# Reading a nanobody interface on an HPr-related protein

The target is a bacterial protein related to HPr of the phosphotransferase system, and the sequence used here may cover just one domain. The site lies mostly on its β-strands, where a hydrophobic patch is bordered by charged side chains and a few loop residues.

Target sequence: MNAEERSAGESTSKPSLVVSEVLVQNKLGIHARPAAMFVKIANRYESDIRVEKDGEEVNGKSIMGVMLLAASKGSKLKITAVGRDAKEAVEALVKLVNTKFGEDS

Starting nanobody (VHH): QVQLQESGGGLVQAGGSLRLSCAASGSTSTINIMGWYRQAPGKEREFVAAIWSEGNAGYRDSVKGRFTISRDNAKNTVYLQMNSLKPEDTAVYYCAAPPRYGGDSYFYWGQGTQVTVSS

A model of the two together, with the target as the first chain:
């Protein structure tokens, strides 16, 4: 495969199918407030966004879906997005999770 | 590991149709989405379409309405029905599937199948 070559000054490829894994690090995990923050960000993007934990996949734009993951501290999440803004969507969501939803540890 | 095998490419006149297939084998229970990319000579590889295991699909804007992605779960096979083909659709088409785990730039890829649309 030669599709993902990168060098100094070269334009970044913008795939419309993006996958990233992230670890839930905040003490209380994904309860109602983190779930609402996640969904608020996800809804800024047109892409179809899914979140998976332990084989259970939910709609990343549904607060009920994200709540059903019951993701505690230490949970691994797989965020997958399909659409023209998928890269931006995943980057924003990964940043939210990595910054602990703005919560203390 | 997952292996992807494409078929169905060929030469077709503008306005014509082709149906591509991608059969997946190996650890296929770990795949929740499969899709198609394409690469024309001298251009970057670009997304075409993807389909989730339950059948929901996403498309590149330029093919929306002309291409349909579908899947047969019993055969672990994904199809790309390409209608109203244009010379701009000429490319090598690659089947792709991201693993459940791994880096964001790692996908399983097929070997590619050539699609050529003549005017």
């Amino acid at each position: 495969m030669n599709a993902e070559e990168r060098s100094a000054g070269e334009s970044t490829s913008k795939p419309s199918l993006v996958v990233s894994e992230v670890l839930v690090q905040n003490k209380l995990g994904i309860h109602a407030r983190p779930a609402a923050m996640f969904v608020k960000i996800a809804n800024r993007y047109e892409s179809d966004i899914r979140v998976e934990k332990d084989g259970e996949e939910v709609n990343g734009k549904s607060i009920m879906g994200v709540m059903l993951l019951a993701a505690s501290k230490g949970s691994k999440l797989k965020i997958t997005a399909v659409g023209r803004d998928a890269k931006e969507a995943v980057e924003a969501l990964v940043k939210l999770v990595n910054t602990k939803f703005g919560e203390d540890s | 590991q997952v292996q992807l095998q494409e078929s169905g490419g060929g030469l077709v006149q503008a306005g014509g149709s082709l149906r591509l297939s991608c059969a997946a084998s190996g650890s296929t229970s770990t795949i929740n989405i499969m899709g198609w990319y394409r690469q024309a000579p001298g251009k970057e590889r670009e997304f075409v379409a993807a389909i989730w295991s339950e059948g929901n699909a996403g498309y590149r804007d330029s093919v929306k309405g002309r291409f349909t992605i579908s899947r047969d779960n019993a055969k672990n096979t994904v199809y790309l029905q390409m209608n109203s083909l244009k010379p701009e659709d000429t490319a090598v088409y690659y089947c792709a599937a991201p693993p459940r785990y791994g880096g964001d730039s790692y996908f399983y890829w097929g070997q590619g199948t050539q699609v050529t649309v003549s005017s």

All structures here are predicted, and every outcome comes from scoring those models rather than from a measurement. Numbering runs sequentially along each chain, without an antibody scheme.

In the starting model, the binder's Ile33, Phe47, Ala50, Pro98 and Phe107 cover the patch around target Leu17, Val19, Thr80 and Val82. At its edge, binder Glu54 and Asp61 form salt bridges with target Arg50 and Arg84, respectively. Each candidate is made from, and compared with, the best design so far, which I call the parent sequence.

## CDR2 and the surface around target Asp48

The first candidate combines Trp52Glu in CDR2 with Arg100Glu in CDR3, and it scores below the parent sequence. In the parent, binder Trp52 hydrogen-bonds to target Asp48 and lies against Asp48, Arg50, Glu57, Thr80 and Val82. Binder Arg100 forms a salt bridge with the target's Glu52, though it also sits near the positive target Lys78. The variant has no reliable pose. Placing carboxylates near acidic target residues is a plausible problem, but neither mutation can be blamed separately.

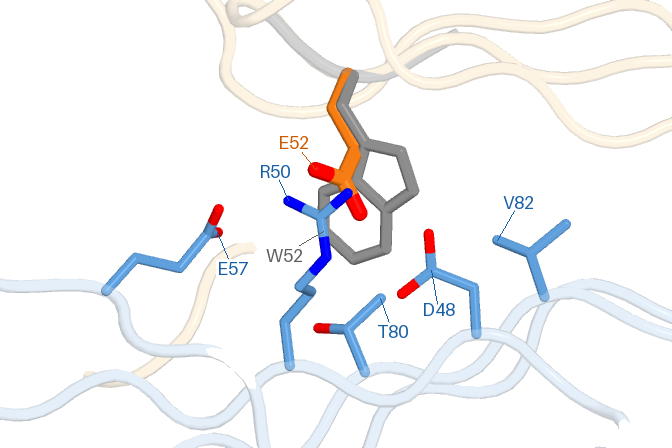
Trp52Glu laid onto the parent's pose, with the old side chain gray, the new one orange, and target Asp48, Arg50, Glu57, Thr80 and Val82 blue. Throughout, dashed lines are the polar contacts of just the one model drawn; the description keeps to bonds found in a majority of the models.

With Trp52Phe alone, the modelled interaction gets weaker. Phenylalanine remains aromatic, but it is smaller and lacks the indole NH that can donate a hydrogen bond to target Asp48. Either difference could matter, and the predicted placement is too uncertain to tell them apart.

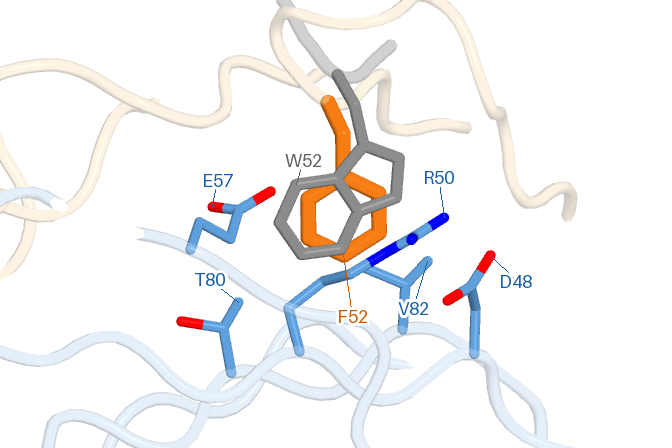
Trp52Phe beside target Asp48, Arg50, Glu57, Thr80 and Val82.

Pairing Trp52Ile with Arg100Ile makes the modelled interface deteriorate. Isoleucine can supply neither the hydrogen bond to target Asp48 nor the salt bridge to target Glu52, and no dependable pose emerges. Hydrophobic bulk alone appears insufficient for this pair of positions.

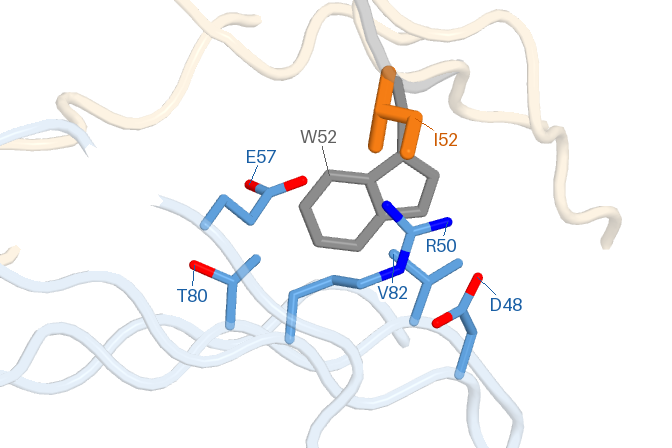
Trp52Ile laid onto the parent's pose, near target Asp48, Arg50, Thr80 and Val82.

## The hydrophobic patch and its borders

Ala50Ser and Gly58Leu, both in CDR2, together score about level with the parent sequence. Binder Ala50 originally rests on target Val82, while Gly58 hardly reaches it. In the variant these roles reverse, with leucine against Val82 and serine only grazing it. The pose also shifts, and binder Trp52 loses contact with target Glu57. Gains and losses may simply cancel, and neither mutation is kept.

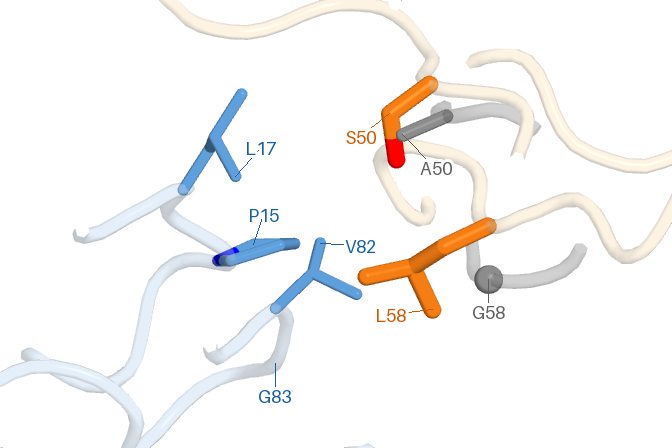
Gly58Leu and Ala50Ser with target Pro15, Leu17, Val82 and Gly83.

Next come Ile33Val in CDR1 and Gly102Pro in CDR3, and the modelled interface improves. The shorter valine keeps isoleucine's contact with target Leu17 but gives up Thr80. Proline settles against target Glu21, which the glycine only brushes, and binder Trp52 no longer meets target Glu57. Proline may help by adding surface and restricting a flexible loop, although the two mutations are not tested apart. Both pass into the parent sequence.

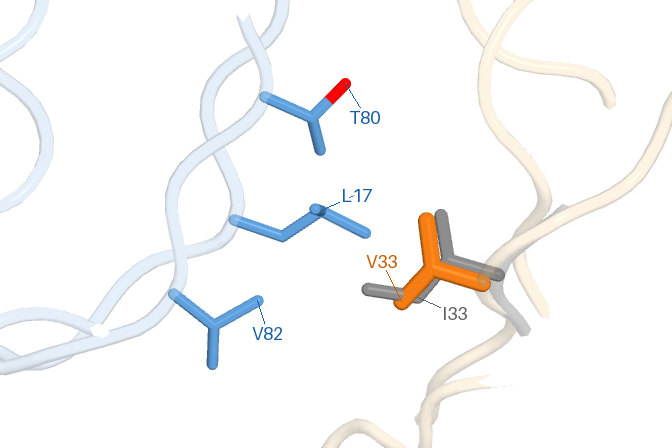
Ile33Val next to target Leu17, Thr80 and Val82.

On this background, Trp52Leu scores far below the parent sequence. The parent's tryptophan still hydrogen-bonds to target Asp48 and covers Arg50, Thr80 and Val82, whereas the leucine variant cannot be placed with confidence. A likely reason is that leucine offers neither a broad, flat face nor a side-chain donor.

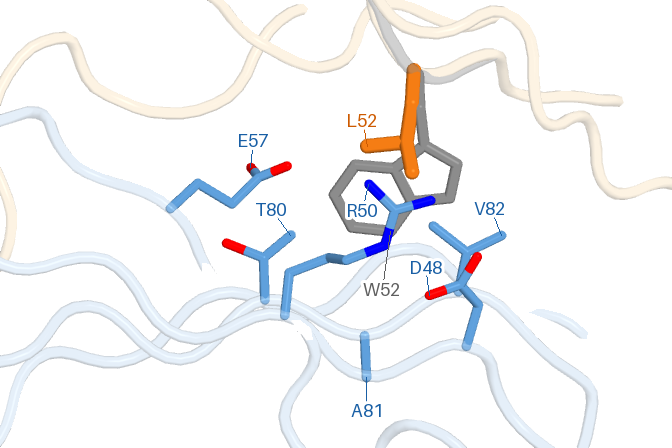
Trp52Leu laid onto the parent's pose, among target Asp48, Arg50, Thr80, Ala81 and Val82.

The modelled interaction weakens with Phe107Gly in CDR3. The parent's ring lies across target Leu17 and Val19, and without it the prediction yields no trustworthy pose. Glycine probably leaves that nonpolar surface less well covered, and it may also loosen the loop.

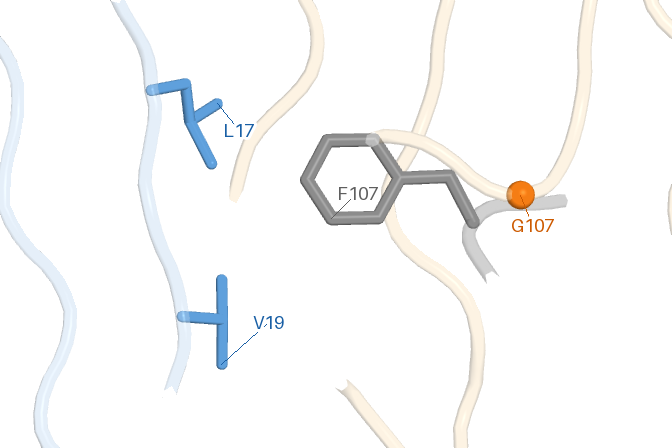
Phe107Gly opposite target Leu17 and Val19.

Tyr59Trp, in CDR2, scores below the parent sequence. Both rings make only glancing contact with target Pro15, and the neighbouring binder Arg60 actually gains packing against that proline. The contacts do not explain the decline.

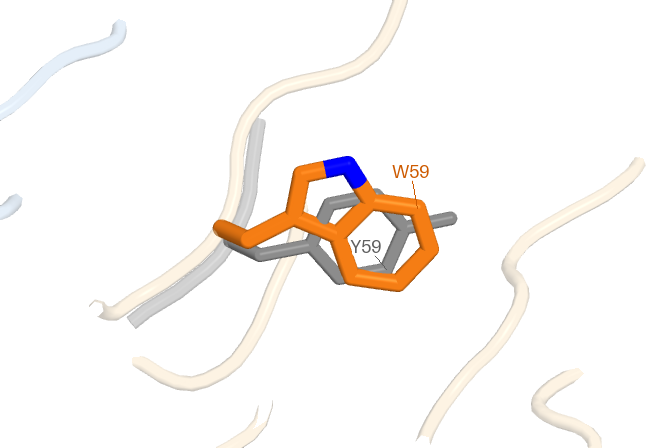
Tyr59Trp, with no target residue close enough to be drawn.

## CDR2 along target Val82

When Gly58Leu is made alone, the modelled interface deteriorates sharply. Glycine just skims target Val82, and the leucine variant has no reliable pose to inspect. The earlier candidate containing this leucine holds level, but it also carries Ser50 and lacks Val33 and Pro102. The effect of leucine therefore seems to depend on the rest of the binder.

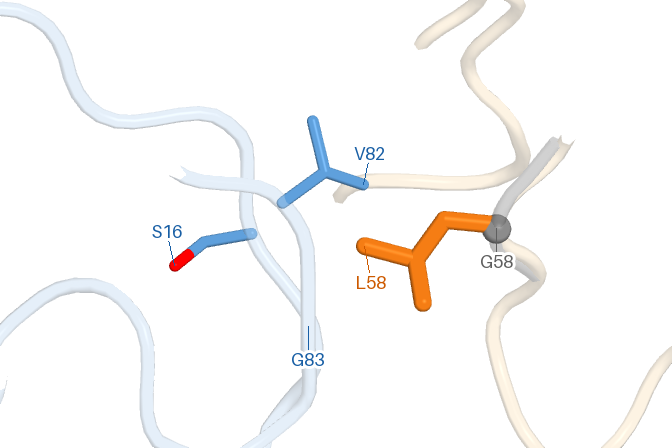
Gly58Leu laid onto the parent's pose, by target Ser16, Val82 and Gly83.

Trp52Phe, now in the binder carrying Val33 and Pro102, scores far below the parent sequence. Once again the model cannot settle where the nanobody sits. This suggests that an aromatic ring is not enough to replace a side chain that both bonds to target Asp48 and spans Arg50, Thr80 and Val82.

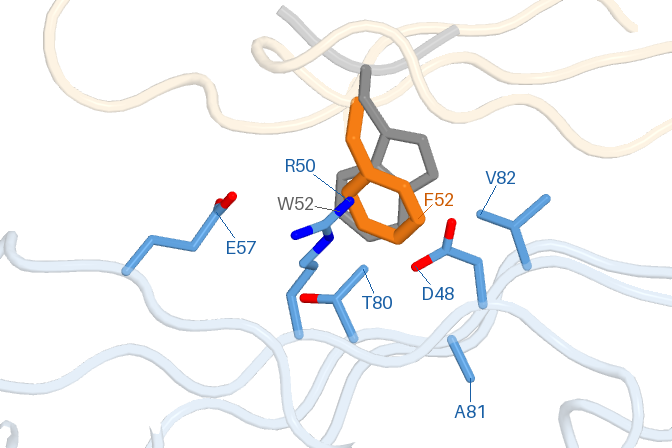
Trp52Phe with target Asp48, Arg50, Glu57, Thr80, Ala81 and Val82.

With Gly58Tyr, the modelled interaction gets much stronger. Where glycine scarcely meets target Val82, tyrosine lies against Pro15, Val82 and Gly83 and hydrogen-bonds to the backbone of Arg84. The pose shifts as well. Binder Pro99 comes onto target Val19, binder Arg100 gains a backbone hydrogen bond with target Lys78, and binder Glu54 is no longer close to the like-charged target Glu57.

Tyrosine plausibly suits this spot because its ring covers nonpolar surface while its hydroxyl can reach a backbone partner, something leucine cannot do. Some of the gain may also come from the new pose. Tyr58 joins the parent sequence.

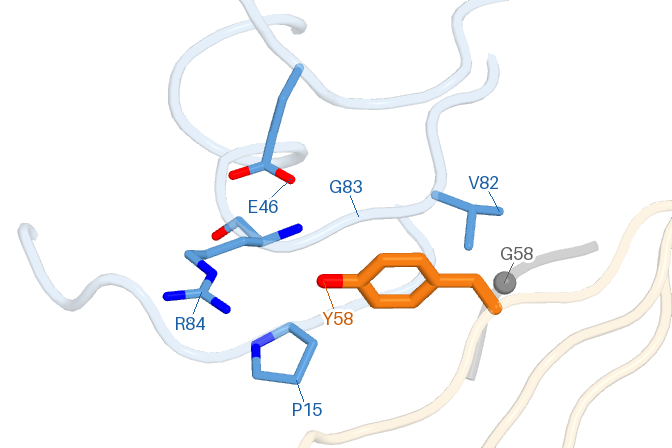
Gly58Tyr beside target Pro15, Glu46, Val82, Gly83 and Arg84.

## CDR3 near target Lys78, and CDR2 across the sheet

Tyr101Leu, in CDR3, scores above the parent sequence. By this stage the tyrosine only brushes target Glu21 and Lys78, and leucine has just a marginal contact with Lys78. Elsewhere, binder Phe47 trades target Leu17 for Val82, and binder Pro102 eases off target Lys76. No new contact at the mutated position explains the gain, so the effect may be indirect. Leu101 is carried forward.

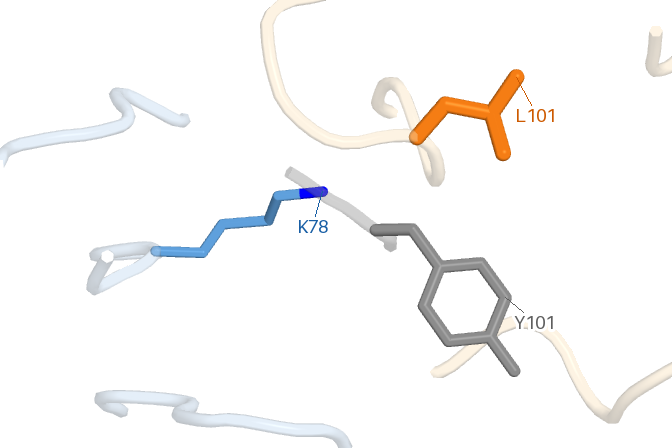
Tyr101Leu near target Lys78.

Introducing Trp52Glu by itself makes the modelled interaction much weaker, with no dependable pose. This time the effect belongs to a single mutation. Glutamate lacks the ring that covers target Thr80 and Val82, and it would put a negative charge where the parent donates a hydrogen bond to target Asp48. Any attraction to nearby target Arg50 apparently fails to compensate.

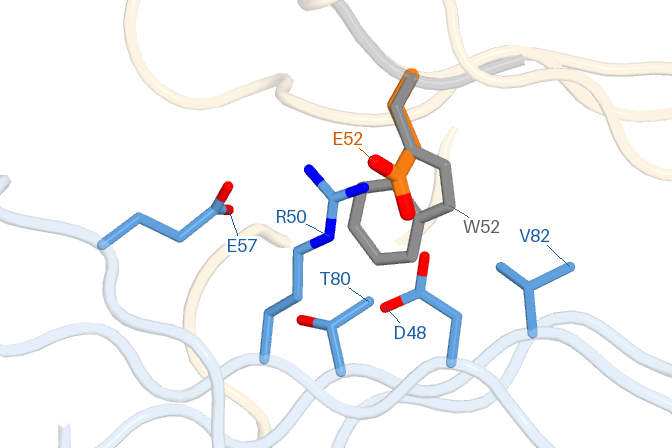
Trp52Glu laid onto the parent's pose, facing target Asp48, Arg50, Glu57, Thr80 and Val82.

The candidate with Trp52Leu and Pro102Arg scores far below the parent sequence. It removes the tryptophan's hold around target Asp48, along with a proline that now only grazes target Glu21 and Lys76, and its placement is uncertain. Since Trp52Leu alone is very costly in an earlier parent, this says little about arginine at binder position 102.

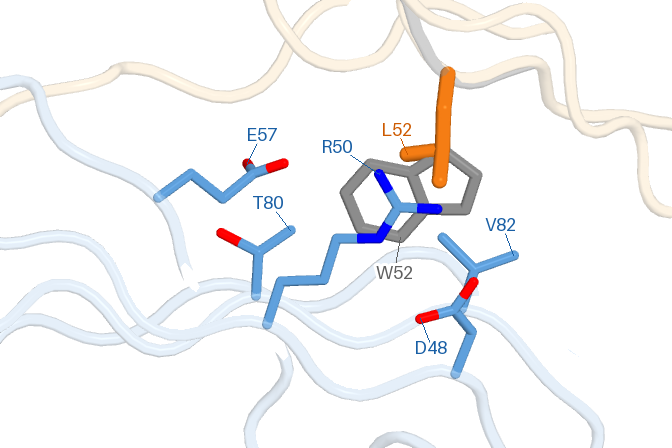
Trp52Leu laid onto the parent's pose, alongside target Asp48, Arg50, Thr80 and Val82.

Ala50Val causes the modelled interface to deteriorate severely. Valine contacts target Val82 just as alanine does, but its neighbours rearrange. Binder Phe47 loses target Val82, and binder Asn56 loses its hydrogen bond to target Asp48. Binder Tyr58 leaves target Gly83 and instead touches and hydrogen-bonds to Asp48. My reading is that the branched side chain crowds a tight space and disturbs the residues around it.

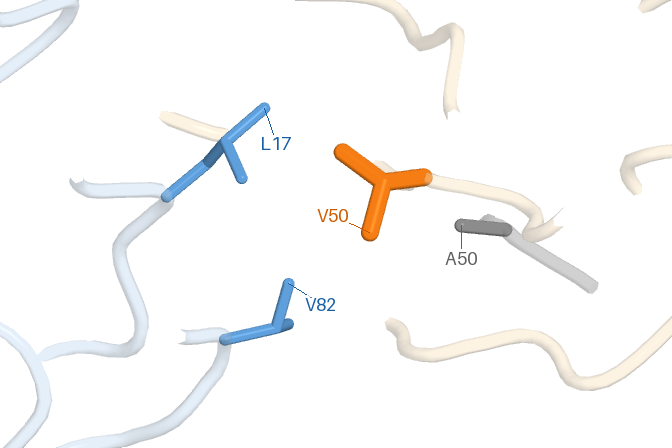
Ala50Val with target Leu17 and Val82.

After Leu101Phe, the modelled interaction is essentially unchanged. The ring rests against target Lys78 more fully than leucine does, but binder Arg100 loses its backbone hydrogen bond with that lysine, and the bond between binder Asn56 and target Asp48 also disappears. The added packing may only offset those losses. The parent sequence keeps Leu101.

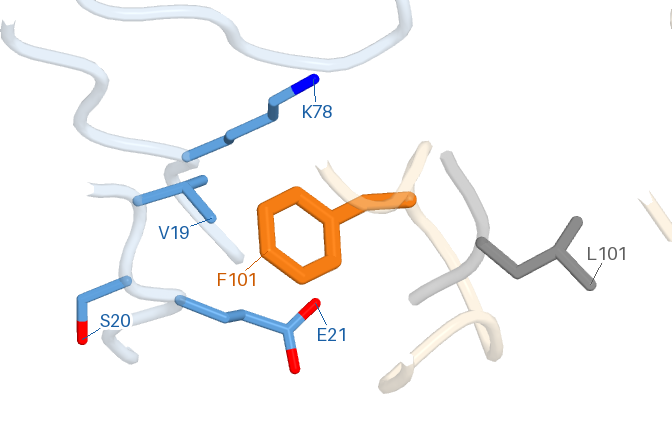
Leu101Phe near target Val19, Ser20, Glu21 and Lys78.

Glu54Ile in CDR2, together with Phe107Ala in CDR3, scores far below the parent sequence. Isoleucine still touches target Arg50 but cannot form glutamate's salt bridge. Alanine makes no lasting target contact where phenylalanine covers Leu17 and Val19. Hydrogen bonds go too, including the one from binder Asn56 to target Asp48 and the backbone bonds linking binder Pro99 to target Lys78 and binder Gly103 to target Glu21. The Phe107Gly result suggests that losing the ring contributes, but each mutation's share is unknown.

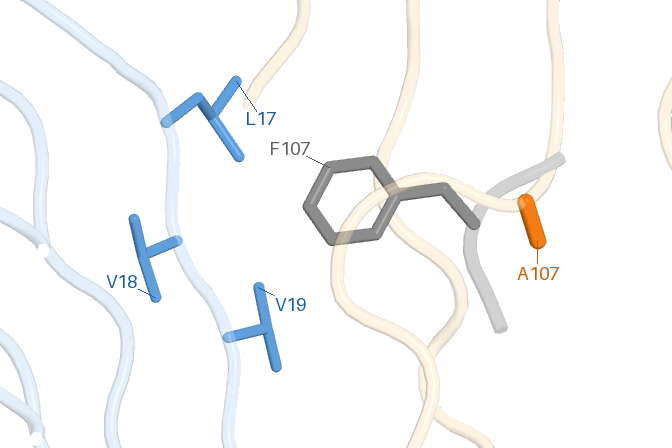
Phe107Ala opposite target Leu17, Val18 and Val19.

## The interface as a whole

The best design overall carries Ile33Val, Gly58Tyr, Tyr101Leu and Gly102Pro. It scores far above the starting nanobody and its interface is predicted with confidence, though whether it really binds is unknown.

Final sequence: QVQLQESGGGLVQAGGSLRLSCAASGSTSTINVMGWYRQAPGKEREFVAAIWSEGNAYYRDSVKGRFTISRDNAKNTVYLQMNSLKPEDTAVYYCAAPPRLPGDSYFYWGQGTQVTVSS

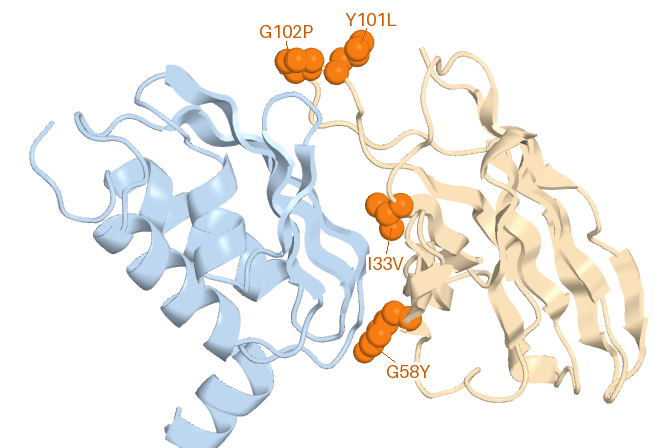
The whole final complex, with the target pale blue, the binder pale orange, and side chains that differ from the start as orange spheres.

The predictions favor a binder with aromatic side chains at positions 52, 58 and 107. Trp52 combines broad packing with a hydrogen bond to target Asp48, and every candidate that replaces it scores lower. Tyr58 covers target Val82 and Gly83 while reaching the backbone of Arg84. Phe107 shields target Leu17 and Val19.

Around those rings, the models favor a small residue such as alanine at binder position 50, Val33 and Pro102 as a pair, and leucine or phenylalanine at 101. The best model also retains salt bridges from binder Glu54 and Asp61 to target Arg50 and Arg84, although neither is tested in isolation.

The changes to avoid in the binder, as far as these predictions go, are replacing Trp52, stripping the ring from 107, enlarging Ala50 to valine and putting tryptophan at 59. Leucine at 58 is neutral at best. This surface appears to prefer close nonpolar packing on its central patch, with polar groups positioned to meet the rim.